The target is the copper chaperone PCu(A)C from Alphaproteobacteria.

Target sequence: MSTVSRYGALALALLFIAPTAWAQDYTQGDLKIVRPWARETARMARAGGAFMTIENTGGAPDRLLKAASPVAARTEVHTVIQDGDVMRMREVPAIDLAPKAKVELKPGGYHVMLMELKAPLKAGDRFPLTLTFEKAGTITVDISVEKLSGTAPDHGKMKH

Starting minibinder sequence: SALLDFLSEEDRKELFQILIMIALFSVKLAKTNSEKEVNEIIDEEIDFIMDDLKEKYKSEKAEELVNEDRNEFIKKIKEYVKKNQ

All structures here are modeled, and every effect on binding is a computed estimate that no experiment has checked.

The first mutant makes two swaps in the binder, Phe25 to Asn and Glu45 to Tyr. Phe25, on helix 2, lies against the target's strand residues Ala47, Gly48, Gly49, Met89 and Met113, while Glu45, on helix 3, touches target Ala42. The pair is disfavored by the calculation, so the starting design remains the incumbent, the best so far. No reliable bound arrangement emerges. A small polar amide probably covers the glycine and methionine surface less well than an aromatic ring, although either swap could be responsible.

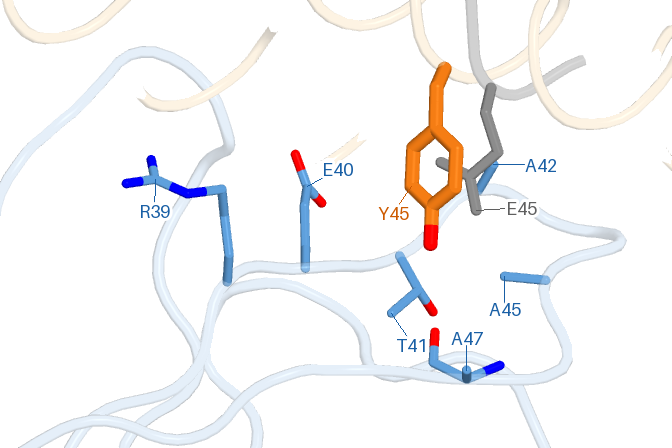
Binder Glu45 to Tyr near target Thr41, Ala42 and Ala45, with the old side chain in gray, the new one in orange and target residues in blue. Dashes in these pictures mark polar contacts in a single prediction; only those that persist from model to model count as bonds in the text.

Next comes Gln17 to Met, on helix 2, where the glutamine only grazes target Pro107. The predicted effect is neutral, and the incumbent stays. Methionine brushes target Pro107 and Gly108, apparently too lightly for its greater hydrophobicity to matter.

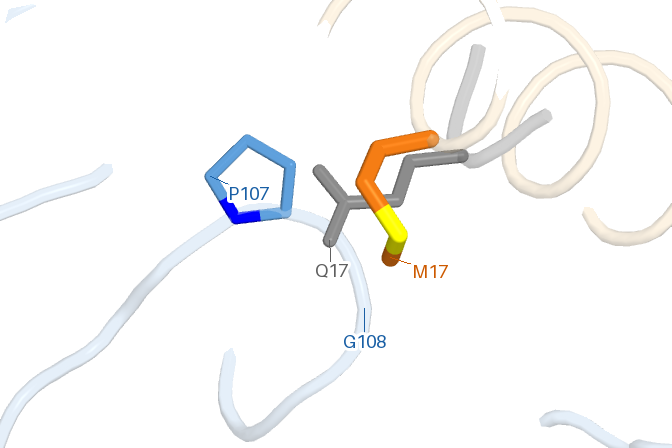
Binder Gln17 to Met beside target Pro107 and Gly108.

Ile20 to Arg is paired with Asn33 to Leu. Ile20, on helix 2, rests on target Met87, and Asn33, in a binder loop, hydrogen-bonds to target Arg46. The calculation strongly favors this mutant, which becomes the incumbent and carries both swaps forward. Arg20 only skims target Met87, while Leu33 lies against target Arg46. Elsewhere, binder Lys28 gains contact with target His78, and binder Ile41 loses target Met44. Leucine may suit the hydrocarbon stretch of the target's arginine, but neither swap is tested alone, so the credit cannot be divided.

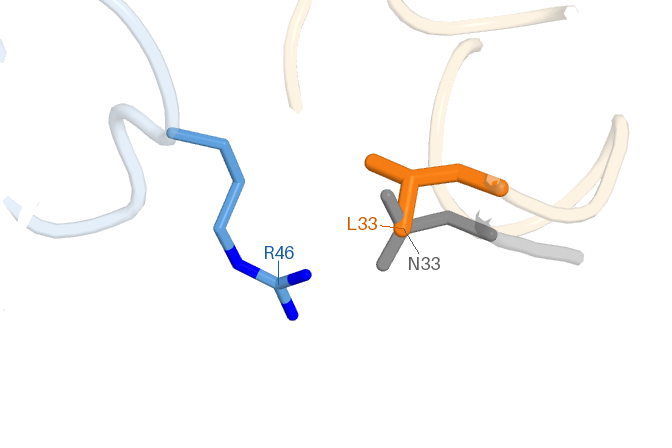
Binder Asn33 to Leu next to target Arg46.

Two tyrosines then enter helix 3: Glu45 to Tyr and Asp52 to Tyr. In the incumbent, Glu45 lightly touches target Ala42 and Ala45, and Asp52 sits against target Leu148. The predicted effect is strongly negative. The binder cannot be placed with confidence, which leaves no contacts to inspect. One or both rings may be too bulky to fit beside the target's loops.

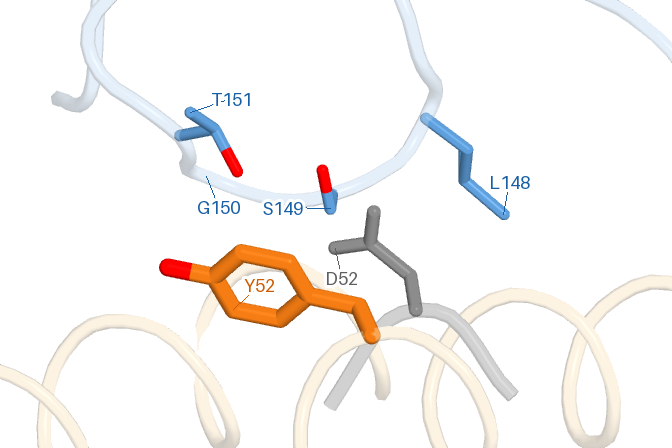
Binder Asp52 to Tyr near target Leu148, Ser149 and Gly150.

Another helix 3 mutant combines Phe48 to Lys with Asp52 to Tyr. Phe48 covers target Glu40, Thr41, Ala42 and Leu148, sharing that leucine with binder Asp52. This combination is heavily disfavored and yields no dependable model of the complex. Losing a ring that spans two target loops could be costly, though Tyr52, common to this mutant and the previous one, is also a suspect.

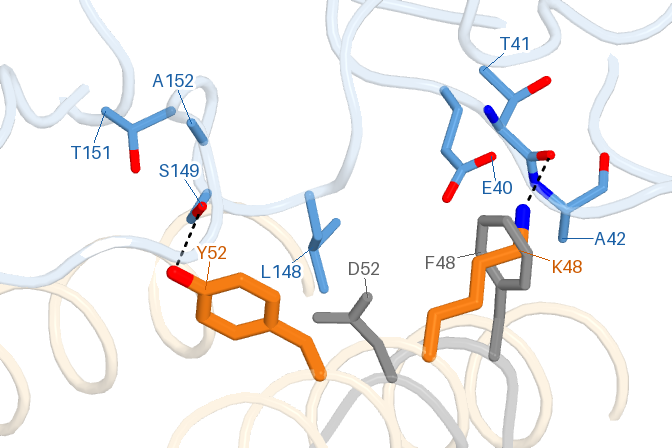
Binder Phe48 to Lys and Asp52 to Tyr, with target Glu40, Ala42, Leu148 and Ser149.

Leu24 to Gln and Ile49 to Trp alter helices 2 and 3 together. Leu24 nestles among target Val80, Met87, Arg88 and Met89, and Ile49 meets target Leu148. The calculation strongly disfavors the pair, and the binding geometry is left uncertain. Glutamine would bring a polar group into a largely greasy patch, and tryptophan may crowd its neighbors; either could account for the result.

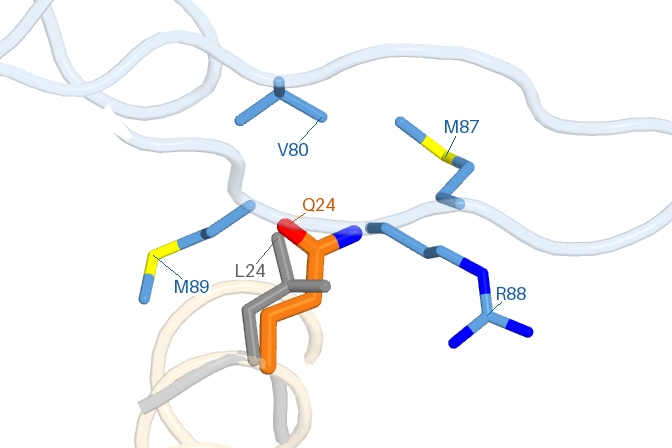
Binder Leu24 to Gln, overlaid on the earlier design's pose, with target Val80, Met87, Arg88 and Met89.

The next swaps are Arg20 to Leu and Lys56 to Val. Arg20 has only glancing contact with target Met87, as does Lys56, on helix 3, with target Ser149 and Thr151. The calculation shows no real preference, so neither swap is kept. Leu20 settles onto target Met87, Val56 grazes target Ser149, and binder Glu14 loses its packing against that serine. Arginine thus seems dispensable at position 20, although opposing effects could be canceling.

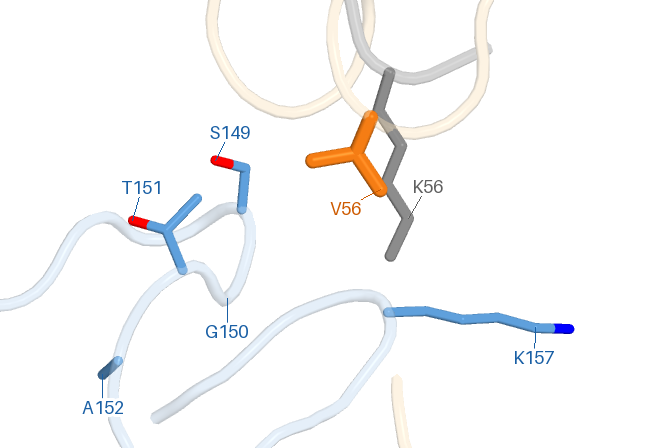
Binder Lys56 to Val near target Ser149, Gly150 and Thr151.

Glu45 to Tyr now appears alone, replacing a side chain that just reaches target Ala42 and Ala45. Its predicted effect is large and negative. The tyrosine contacts target Thr41, Ala42, Ala45 and Leu148, and binder Ile41 picks up target Ala45. On helix 2, however, binder Phe25, Lys28 and Leu29 lose their respective contacts with target Gly49, Met89 and Arg46. The ring may wedge itself in at the expense of the neighboring helix, so more local packing need not mean a better interface.

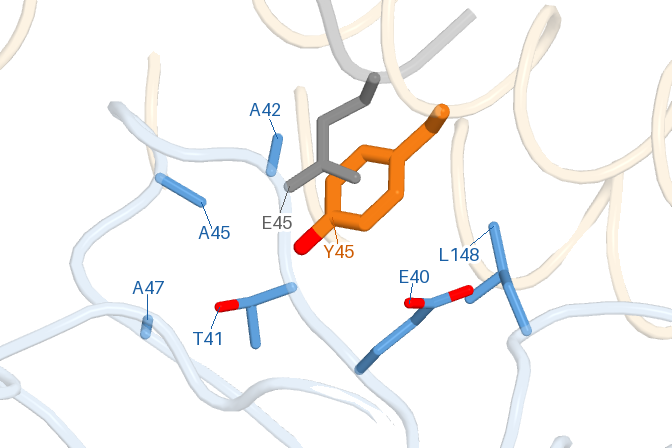
Binder Glu45 to Tyr among target Thr41, Ala42, Ala45 and Leu148.

Leu29 to Asp changes a helix 2 residue that leans on target Arg46. The predicted effect is strongly positive, and Asp29 joins Arg20 and Leu33 in a new incumbent. The aspartate keeps the packing contact and adds hydrogen bonds to the backbone of target Arg46 and Ala47. Binder Glu37 and Ile41 gain contact with target Met44, and Ile41 also reaches target Ala42. In exchange, binder Leu24 loses target Arg88, while binder Lys28 gives up target His78 and a salt bridge to target Glu76. The likely advantage is that a short carboxylate can accept hydrogen bonds from backbone NH groups, which a leucine side chain cannot do.

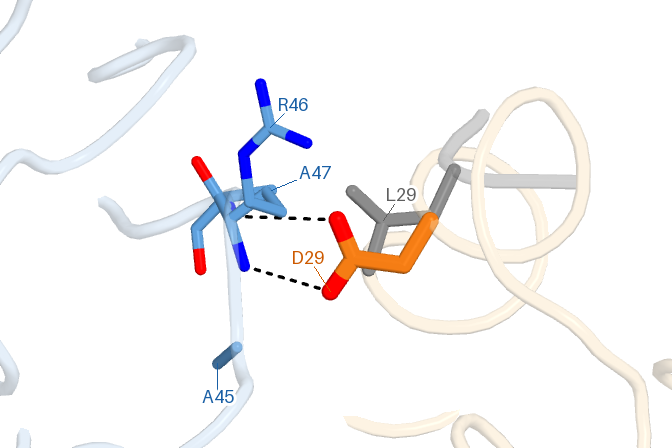
Binder Leu29 to Asp beside target Ala45, Arg46 and Ala47.

Phe48 to Lys is then tried by itself, where the ring lies across target Glu40, Thr41 and Ala42. The swap is disfavored by the calculation. Lysine forms a salt bridge with target Glu40 and touches target Leu148. A charge pair that competes with water probably does not repay the loss of broad aromatic packing.

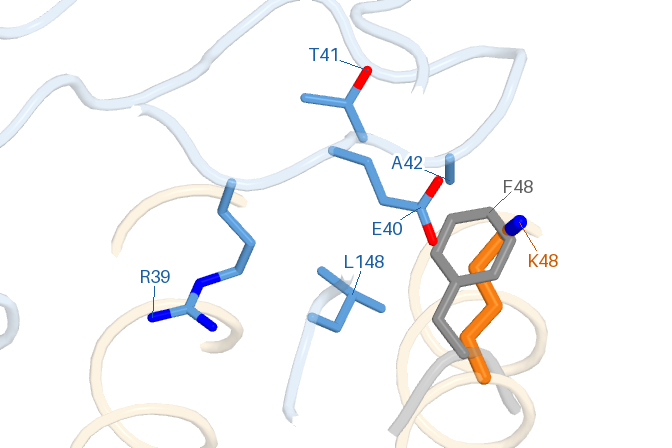
Binder Phe48 to Lys with target Glu40, Thr41, Ala42 and Leu148.

The binder's own Glu40 to Pro comes with Leu53 to Met, both on helix 3. The glutamate brushes target Met44, and the leucine presses on target Leu148. The outcome is a strongly negative predicted effect. Pro40 makes no lasting contact, and Met53 only skims target Leu148 and Ser149. Binder Glu37 also loses target Met44, and binder Ile41 loses target Ala42. Proline lacks the backbone NH that a helix relies on and may distort this stretch, though looser packing at position 53 could contribute.

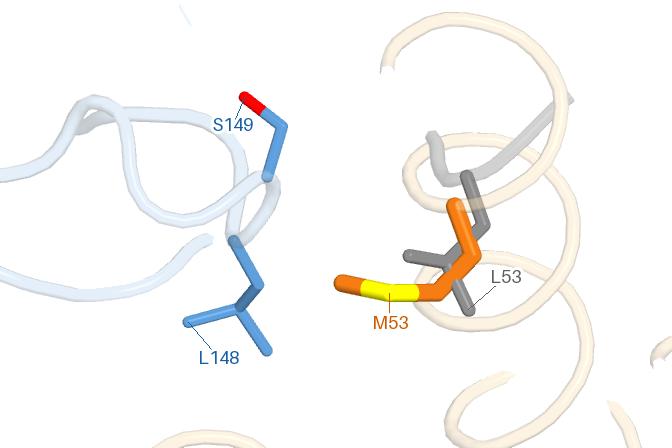
Binder Leu53 to Met next to target Leu148 and Ser149.

Phe25 to Gly is combined with Leu53 to Lys. Phe25 now contacts target Gly48, Gly49, Met89, His111 and Met113, while Leu53 rests on target Leu148. The calculation heavily disfavors the mutant and finds no trustworthy placement for it. Glycine removes the ring and tends to destabilize helices, and lysine puts a charge by a hydrophobic partner, so both swaps plausibly do harm.

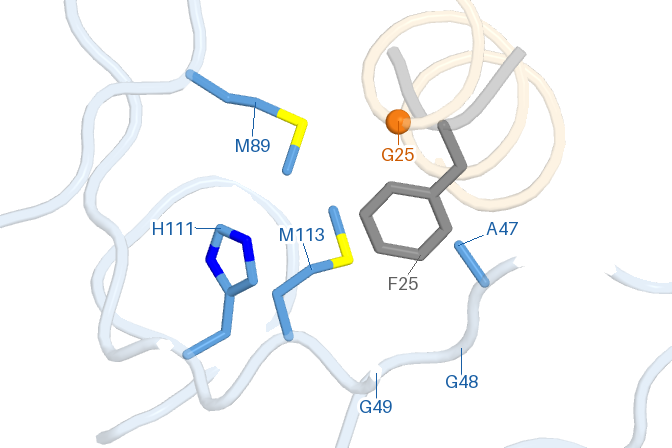
Binder Phe25 to Gly facing target Gly48, Gly49, Met89, His111 and Met113.

Glu14 to Tyr replaces a helix 2 residue that touches target Leu148 and Ser149 and hydrogen-bonds to both the side chain and backbone of that serine. The predicted effect is sharply negative. Tyrosine lies against target Arg39, Pro107 and Leu148 without those hydrogen bonds, and binder Asp29 loses its bonds to the backbone of target Arg46 and Ala47. This suggests that the larger residue shifts the binder enough to disturb a distant anchor.

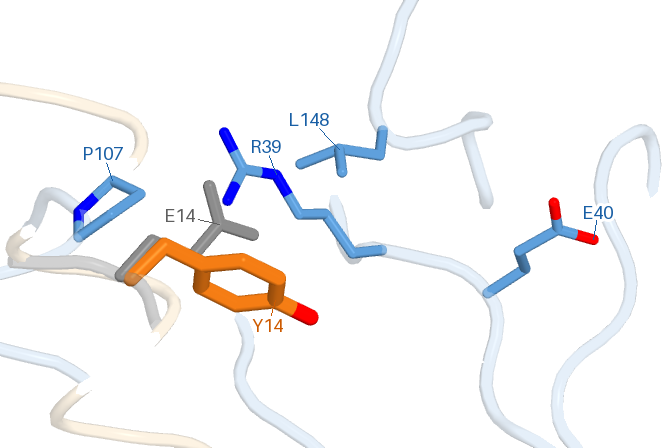
Binder Glu14 to Tyr, with the old binder overlaid on the new pose, near target Arg39, Pro107 and Leu148.

Glu10 to Lys accompanies Leu53 to His. Glu10, on helix 2, has no consistent partner on the target, whereas Leu53 contacts target Leu148. This mutant is strongly disfavored. Neither new residue holds a steady contact. Binder Glu14 loses packing with target Ser149, binder Glu45 loses target Thr41, and binder Asp52 is no longer near the like charge of target Glu40. Losing the contact between the two leucines is the simplest explanation, but the charge reversal at position 10 cannot be excluded.

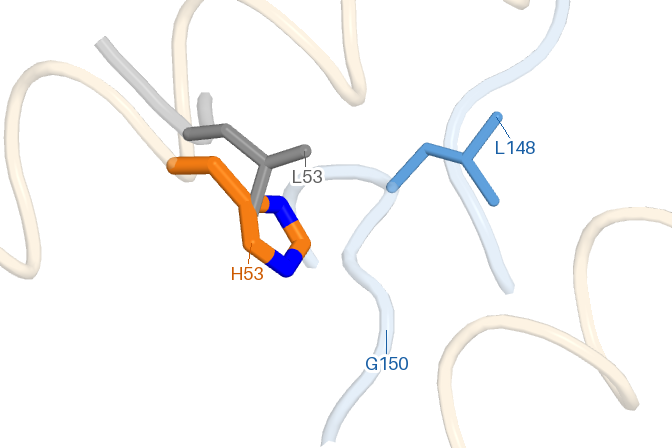
Binder Leu53 to His near target Leu148 and Gly150.

Glu37 to Arg and Asp52 to Met replace two acids on helix 3. Glu37 touches target Met44. Asp52, though close to target Glu40, now forms salt bridges with target Arg39 and Lys147 and hydrogen-bonds to the backbone of target Leu148. The calculation gives a large negative effect, with no convincing bound structure. Methionine cannot reproduce the aspartate's polar network, and Arg37 adds positive charge near an arginine-bearing target loop, so either may be at fault.

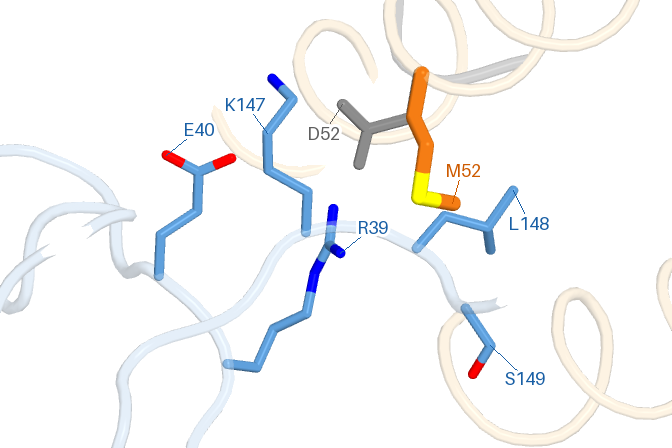
Binder Asp52 to Met, overlaid on the earlier design's pose, with target Arg39, Glu40, Lys147 and Leu148.

Glu10 to Asp is paired with Phe25 to Met. Glu10 makes no regular contact, while Phe25 occupies the target patch formed by Gly48, Gly49, Met89, His111 and Met113. The predicted effect is negative. Asp10 remains unengaged, and Met25 retains only target Gly48 and Met113. Hydrophobicity alone appears insufficient here, since a flat ring probably covers the surface left open by the glycines better than a flexible chain does, though the swap is not isolated.

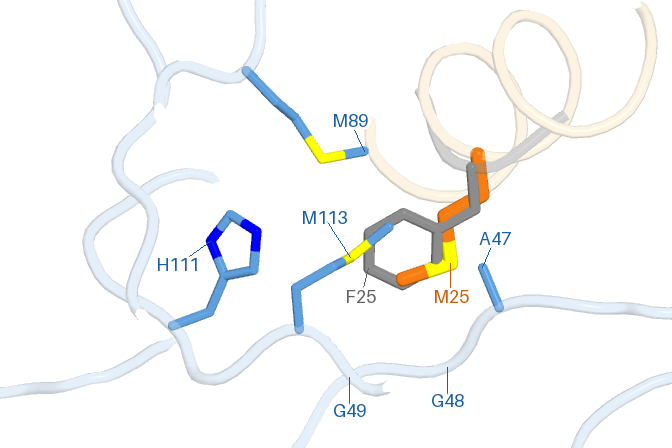
Binder Phe25 to Met with target Gly48, Gly49, Met89, His111 and Met113.

Lys56 to Asn shortens a residue that now hydrogen-bonds to the backbone of target Ser149 and touches target Gly150. It is strongly disfavored by the calculation. Asparagine contacts target Met158 instead, and binder Glu14 loses packing with target Ser149, suggesting a looser hold on this loop. Valine is tolerated in the earlier double mutant, perhaps because the lysine it replaces there hardly engages the target.

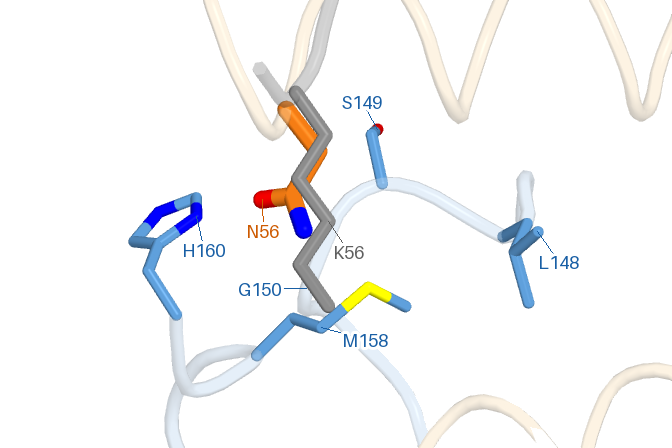
Binder Lys56 to Asn near target Ser149, Gly150 and Met158.

The best design overall carries Ile20 to Arg, Leu29 to Asp and Asn33 to Leu. The calculation strongly favors it over the start and models its interface with confidence.

Final sequence: SALLDFLSEEDRKELFQILRMIALFSVKDAKTLSEKEVNEIIDEEIDFIMDDLKEKYKSEKAEELVNEDRNEFIKKIKEYVKKNQ

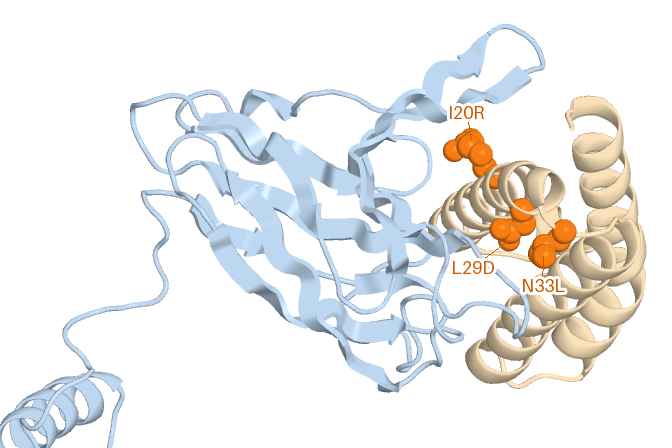
The whole final complex, with the target in pale blue, the binder in pale orange and the changed side chains Arg20, Asp29 and Leu33 as orange spheres.

Against this target, the predictions favor a hydrophobic center held by well-placed polar anchors. On binder helix 2, that means an aromatic ring at position 25 over target Gly48, Gly49 and the nearby methionines, and probably an aliphatic residue at 24, although the evidence for both comes from paired swaps. Binder helix 3 does best with Phe48 across target Glu40 through Ala42 and, again judging from pairs, Leu53 on target Leu148.

The clearest predicted gain from one swap is a short acid at binder position 29, bonded to the backbone of target Arg46 and Ala47. Binder Glu14 and Lys56 are worth keeping for their hydrogen bonds to target Ser149, as is probably Asp52 for its salt bridges to target Arg39 and Lys147. Binder Arg20 and Leu33 are favored together, though position 20, like 17, appears to allow some variety.

The predictions argue against tyrosine at binder positions 14 and 45 and against trading the ring at 48 for a salt bridge. With less certainty, they also discourage bulky uncharged residues at 52, polar residues at 24, 25 or 53, and proline within helix 3. A new contact seems to help only when it outweighs what the rest of the interface gives up.